A phenylalanine on a helix, close to the acidic tail of the chain, marked this site on a HIT domain-containing protein from a Candidatus Saccharibacteria bacterium. The binder was an antibody Fv, numbered sequentially along each chain. All structures and binding effects here were computed, not measured.

Target: METKNDGQDVVVLETQYWRASLVSDQRSLGRMFVTLLEHKESLSELNEAEFRDLLFVTKSLEGSLRETYQPTHFNWSCLMNNAVRDCQPTHVHWHLHPRYDREVIVNGETFIDGNDDKIPHHASPETLEIIRSDLVNNIPEDI

Starting Fv: VH: QVQLVQSGAEVKKPGASVKVSCKASGYSIDKHPLNWVRQAPGQGLEWMGLINPYLDIINYAQKLQGRVTMTTDTSTSTAYMELRSLRSDDTAVYYCARGRYDPYLKYWGQGTLVTVSS VL: DIQMTQSPSSLSASVGDRVTITCKASQNIDKRLGWYQQKPGKAPKRLIYSNYPDGSGVPSRFSGSGSGTEFTLTISNLQPEDFATYYCQQVSKNPWTFGQGTKLEIK

In the starting model, heavy-chain H32, Y54 and Y101 surrounded that phenylalanine, target F56, while other heavy-chain residues held the tail at E141 and D142. The light chain faced target V11, E14, R19 and R132. This design was the first lead.

## Variant 1: heavy-chain 104

Heavy-chain Y104→K, in CDR-H3, decreased predicted affinity. The tyrosine had only grazed target E14, and the lysine found no stable partner despite its complementary charge. Light-chain Y52 also lost its hydrogen bond to the target V11 backbone, though the contacts offered no clear cause.

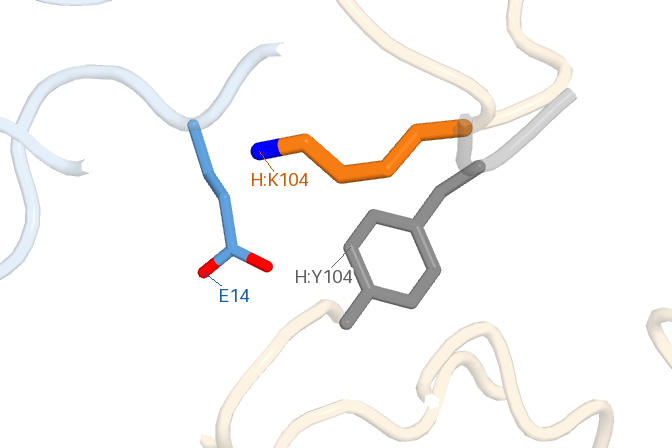
Heavy-chain Y104→K near target E14, with the old side chain gray, the new one orange and target residues blue. Only one of the repeated predictions is pictured each time, with dashes for its possible hydrogen bonds; only those that persist from model to model count as bonds in the text.

## Variant 2: heavy-chain 28, 57 and 98

Heavy-chain S28→L + I57→W + R98→Y scored far below the current lead. In that lead, S28 hydrogen-bonded to target D142, R98 to the E141 backbone, and I57 rested against Y17. The variant could not be placed reliably. Losing polar links to the tail may have mattered, but no single replacement could be blamed.

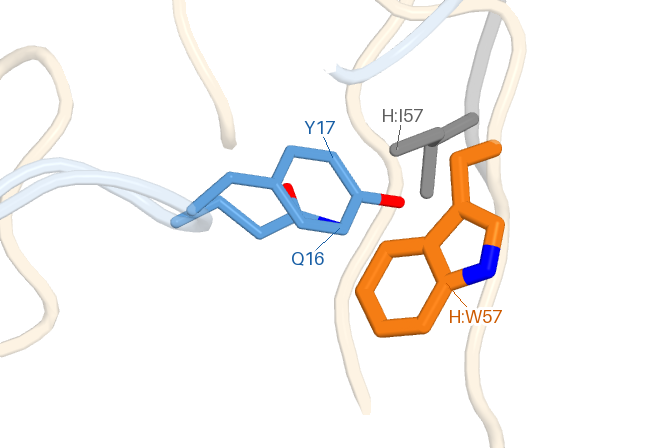
Heavy-chain I57→W with target Q16 and Y17.

## Variant 3: heavy-chain 101

With heavy-chain Y101→N, in CDR-H3, predicted affinity increased. The tyrosine had lain against target L13, F56, V136 and I139. Asparagine kept F56 and I139 and added hydrogen bonds to S60 and the P140 backbone, while heavy-chain R100 reached the target N137 backbone. A small amide apparently suited the polar groups in this otherwise greasy patch. The variant became the current lead.

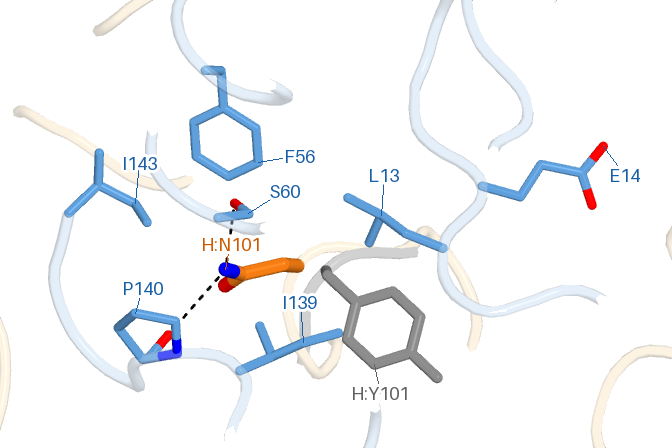
Heavy-chain Y101→N among target L13, E14, F56, S60, I139, P140 and I143.

## Variant 4: heavy-chain 28

Heavy-chain S28→T, in CDR-H1, left predicted affinity essentially unchanged. Threonine retained the hydroxyl and reproduced serine's backbone and side-chain hydrogen bonds to target D142. Its extra methyl seemed to add nothing, and serine stayed.

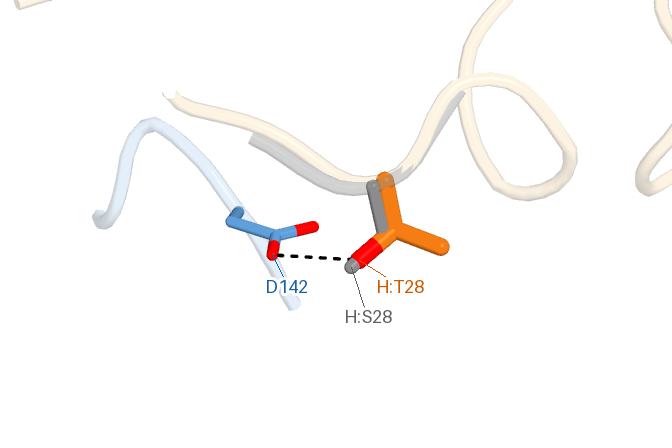
Heavy-chain S28→T beside target D142.

## Variant 5: light-chain 52

The predicted effect of light-chain Y52→D, in CDR-L2, was negative. Tyrosine had hydrogen-bonded to the backbone of target D9 and V11 and leaned on V11 and R132. Aspartate kept the V11 bond and R132 contact but lost the rest, and brought a negative charge near target E129. Reduced coverage and repulsion probably both contributed.

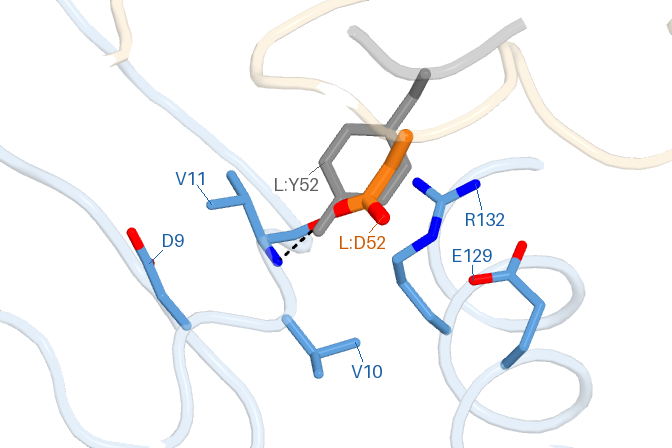
Light-chain Y52→D with target D9, V10, V11, E129 and R132.

## Variant 6: heavy-chain 98

Heavy-chain R98→N, at the base of CDR-H3, underperformed the current lead in silico. Arginine had hydrogen-bonded to the target E141 backbone, which asparagine seemed too short to reach. The pose shifted, and although heavy-chain R100 took up that bond, heavy-chain V2, Y27 and H32 lost contact with target E141, D142 and F56, respectively.

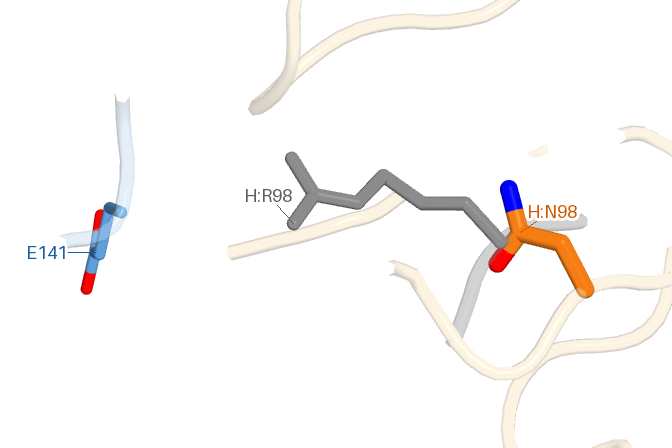
Heavy-chain R98→N near target E141.

## Variant 7: heavy-chain 54 and 107, light-chain 52

Heavy-chain Y54→T + heavy-chain Y107→D + light-chain Y52→M was expected to reduce affinity sharply. T54 made a backbone hydrogen bond to target R52 but no longer covered F56. D107 exchanged a hydrogen bond with target E141 for a like-charge encounter. M52 touched target Q8, V11 and R132 without the tyrosine's backbone bonds. Each was a plausible cost, and their shares remained unknown.

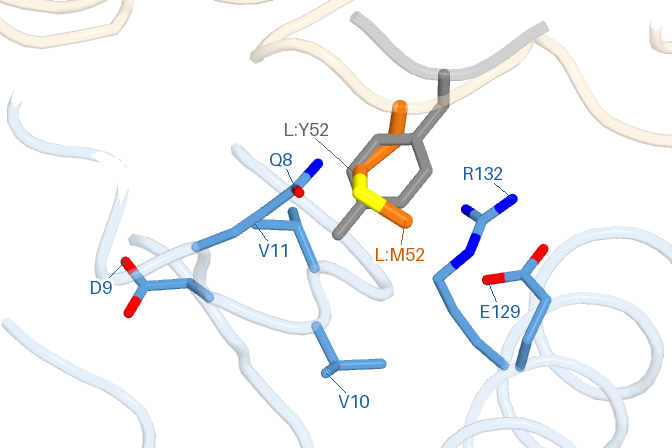
Light-chain Y52→M with target Q8, D9, V10, V11, E129 and R132.

## Variant 8: heavy-chain 55, light-chain 32 and 52

Predicted affinity fell steeply with heavy-chain L55→F + light-chain R32→E + light-chain Y52→Q. The leucine had sat against target Q16, R52 and D53, the arginine had formed a salt bridge with E14, and the tyrosine had bonded to D9 and V11. Reversing the charge facing E14 was a likely liability, but no dependable pose emerged to confirm it.

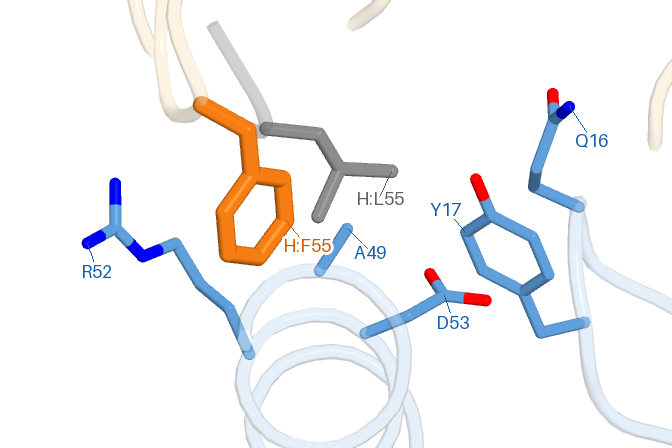
Heavy-chain L55→F, laid onto the earlier design's pose, with target Q16, Y17, A49, R52 and D53.

## Variant 9: light-chain 50

Light-chain S50→I, in CDR-L2, outperformed the current lead in silico. Serine had scarcely reached target E14, whereas isoleucine settled against it. Glutamate has a nonpolar stem, so the branched side chain plausibly filled a gap beside it. This replacement was carried forward with heavy-chain N101.

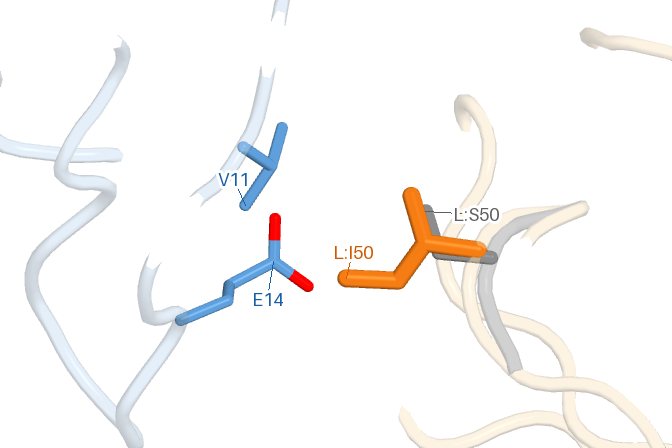
Light-chain S50→I beside target V11 and E14.

## Variant 10: heavy-chain 32 and 54, light-chain 55

Heavy-chain H32→Y + heavy-chain Y54→M + light-chain G55→L scored above the current lead. Y32, in CDR-H1, kept histidine's contacts and extended its backbone hydrogen bonding from target E141 and I143 to P140 and D142. M54, in CDR-H2, traded side-chain contact with target R52 for target L55, retaining F56 and I143. In CDR-L2, leucine met target S133, V136 and N137, where glycine had made no lasting contact. Broader coverage may explain the gain, though no replacement was isolated. All three entered the lead.

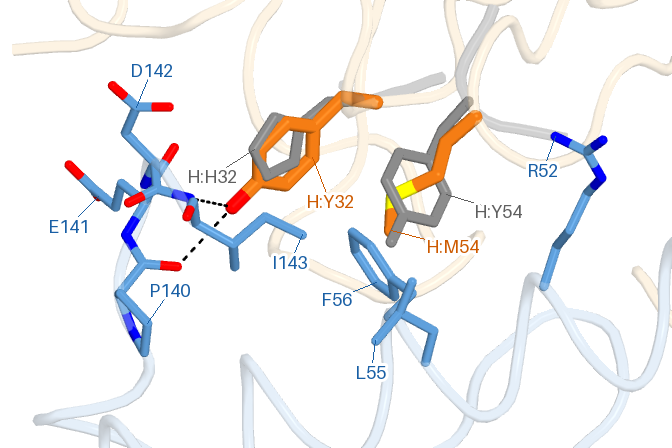
Heavy-chain H32→Y + Y54→M with target R52, L55, F56, P140, E141, D142 and I143.

## Variant 11: light-chain 32

Light-chain R32→N, in CDR-L1, caused a large decrease in predicted affinity. By now the arginine paired with target E14, touched L37 and hydrogen-bonded to the T15 and Q16 backbone. Asparagine bonded only to target R19. Heavy-chain Y104 also lost its bond to E14, and light-chain D30 its salt bridge with R19, suggesting that arginine supported a wider network.

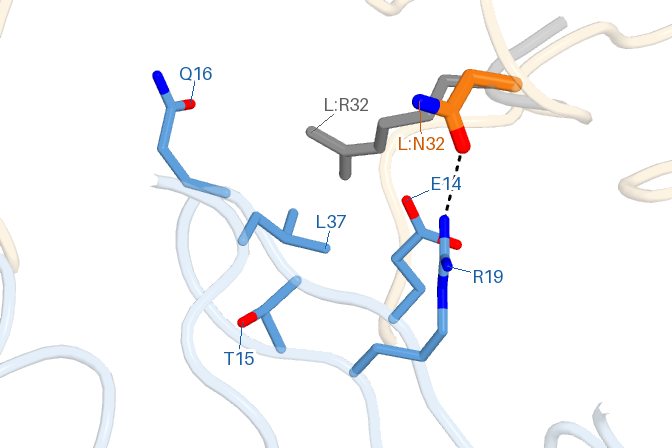
Light-chain R32→N with target E14, T15, Q16, R19 and L37.

## Variant 12: heavy-chain 103

Heavy-chain P103→F, in CDR-H3, scored well below the current lead, by a wide margin. Phenylalanine kept proline's contact with target T15 and added Q16. Elsewhere, heavy-chain Y32 lost its bond to target P140, and heavy-chain M54 left target L55 and I143. The bulky ring may have disturbed the fit around the tail.

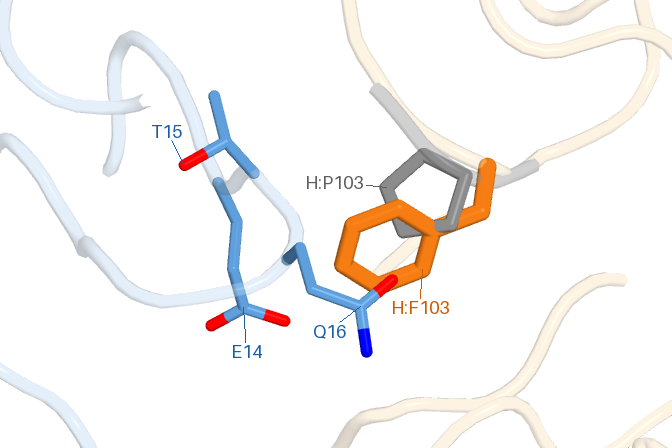
Heavy-chain P103→F beside target E14, T15 and Q16.

## Variant 13: light-chain 32

For light-chain R32→D, the predicted effect was strongly negative. Aspartate formed a salt bridge with target R19, but put like charge beside E14 and gave up arginine's bonds to T15 and Q16. Since neutral asparagine had also fared badly, losing the long cationic side chain probably mattered beyond any repulsion.

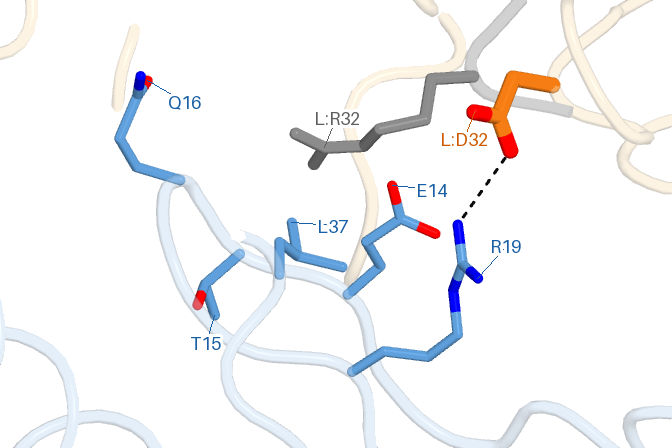
Light-chain R32→D with target E14, T15, Q16, R19 and L37.

## Variant 14: heavy-chain 103

Heavy-chain P103→M scored about level with the current lead. Like phenylalanine, methionine added target Q16 to the T15 contact, but it left the other contacts intact. Proline itself therefore seemed dispensable, with a flexible chain accommodated where a rigid aromatic ring was not. The lead kept proline.

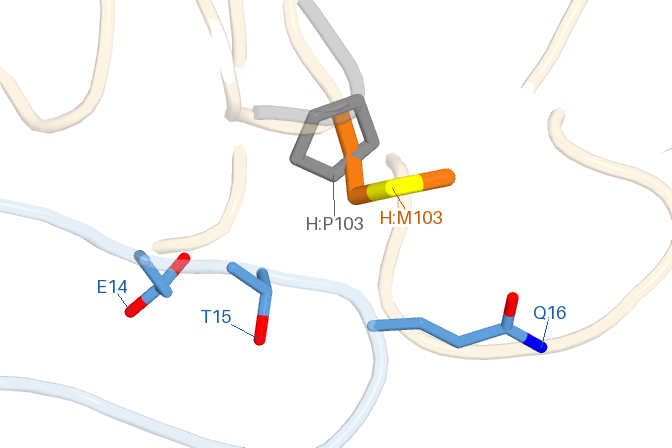
Heavy-chain P103→M beside target E14, T15 and Q16.

## Variant 15: heavy-chain 57

Heavy-chain I57→K, in CDR-H2, was expected to reduce affinity greatly. Isoleucine had only brushed target Q16, Y17 and A49. Lysine hydrogen-bonded to Y17 and touched A49, while light-chain R32 lost contact with target L37. These modest changes did not account for so large a drop.

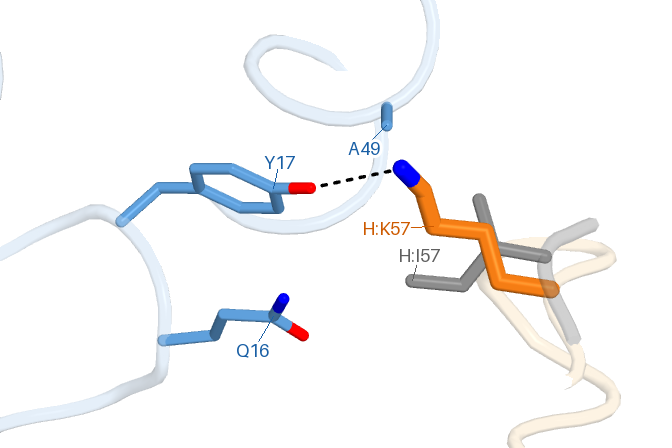
Heavy-chain I57→K with target Q16, Y17 and A49.

## Variant 16: light-chain 52

Light-chain Y52→E heavily underperformed the current lead in silico. Glutamate still touched target R132, but abandoned D9 and V11 and sat close to acidic E129. Heavy-chain Y32 and N101 also lost their bonds to target P140. As with aspartate, an acid seemed a poor substitute for the tyrosine, despite the nearby arginine.

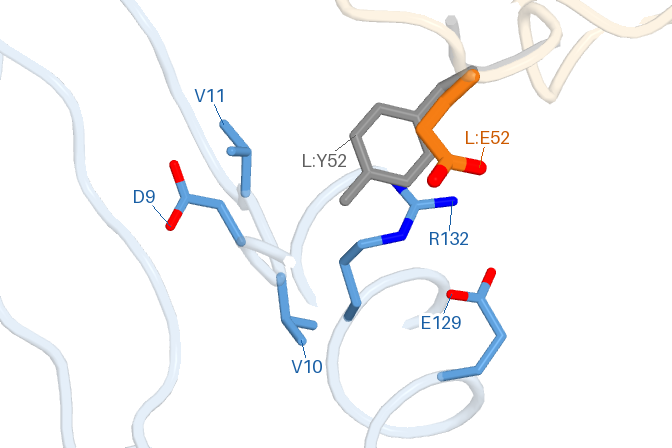
Light-chain Y52→E with target D9, V10, V11, E129 and R132.

## Variant 17: heavy-chain 55 and 104, light-chain 32

Heavy-chain L55→M + heavy-chain Y104→H + light-chain R32→V lowered predicted affinity markedly. The leucine had contacted target Y17, R52 and D53, and both the tyrosine and arginine had engaged E14. The variant's placement was too uncertain to read. Earlier single replacements made the loss of arginine a likely contributor, leaving the other two unresolved.

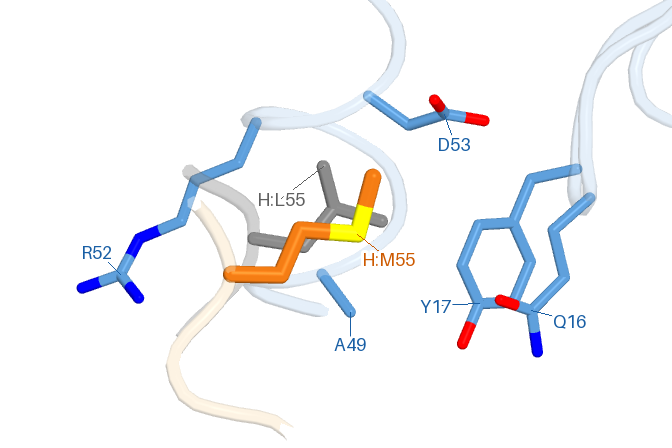
Heavy-chain L55→M with target Q16, Y17, A49, R52 and D53.

## The final design

Variant 10 was the best overall, carrying heavy-chain H32→Y + Y54→M + Y101→N and light-chain S50→I + G55→L. It scored far above the start, with a confidently modelled interface.

Final Fv: VH: QVQLVQSGAEVKKPGASVKVSCKASGYSIDKYPLNWVRQAPGQGLEWMGLINPMLDIINYAQKLQGRVTMTTDTSTSTAYMELRSLRSDDTAVYYCARGRNDPYLKYWGQGTLVTVSS VL: DIQMTQSPSSLSASVGDRVTITCKASQNIDKRLGWYQQKPGKAPKRLIYINYPDLSGVPSRFSGSGSGTEFTLTISNLQPEDFATYYCQQVSKNPWTFGQGTKLEIK

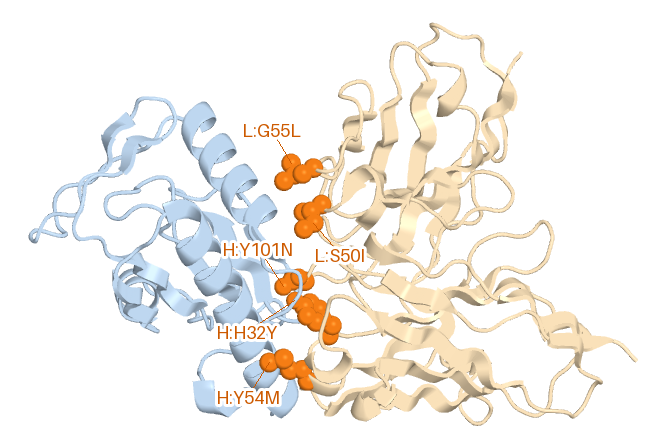
The final complex, with the target pale blue, the binder pale orange and side chains differing from the start as orange spheres.

## What the target wanted

The predictions favored holding both the target's tail and its E14 region. At the tail, that meant hydrogen-bond donors for the exposed backbone and acids: long heavy-chain R98 and R100, a hydroxyl at heavy-chain 28, and a small amide at heavy-chain 101 beside target F56 and S60. Heavy-chain Y32 and M54 around F56, with light-chain L55 against target V136, were favored as a set.

Around target E14, the models preferred a long, positive side chain at light-chain 32 and nonpolar bulk at light-chain 50. Tyrosine remained the best residue tried at light-chain 52, bridging target V11 and R132.

The predictions disfavored acids at light-chain 32 and 52, near target E14 and E129, as well as asparagine for either light-chain R32 or heavy-chain R98, lysine at heavy-chain 57 or 104, and phenylalanine at heavy-chain 103. A new contact offered little assurance when established ones were lost with it.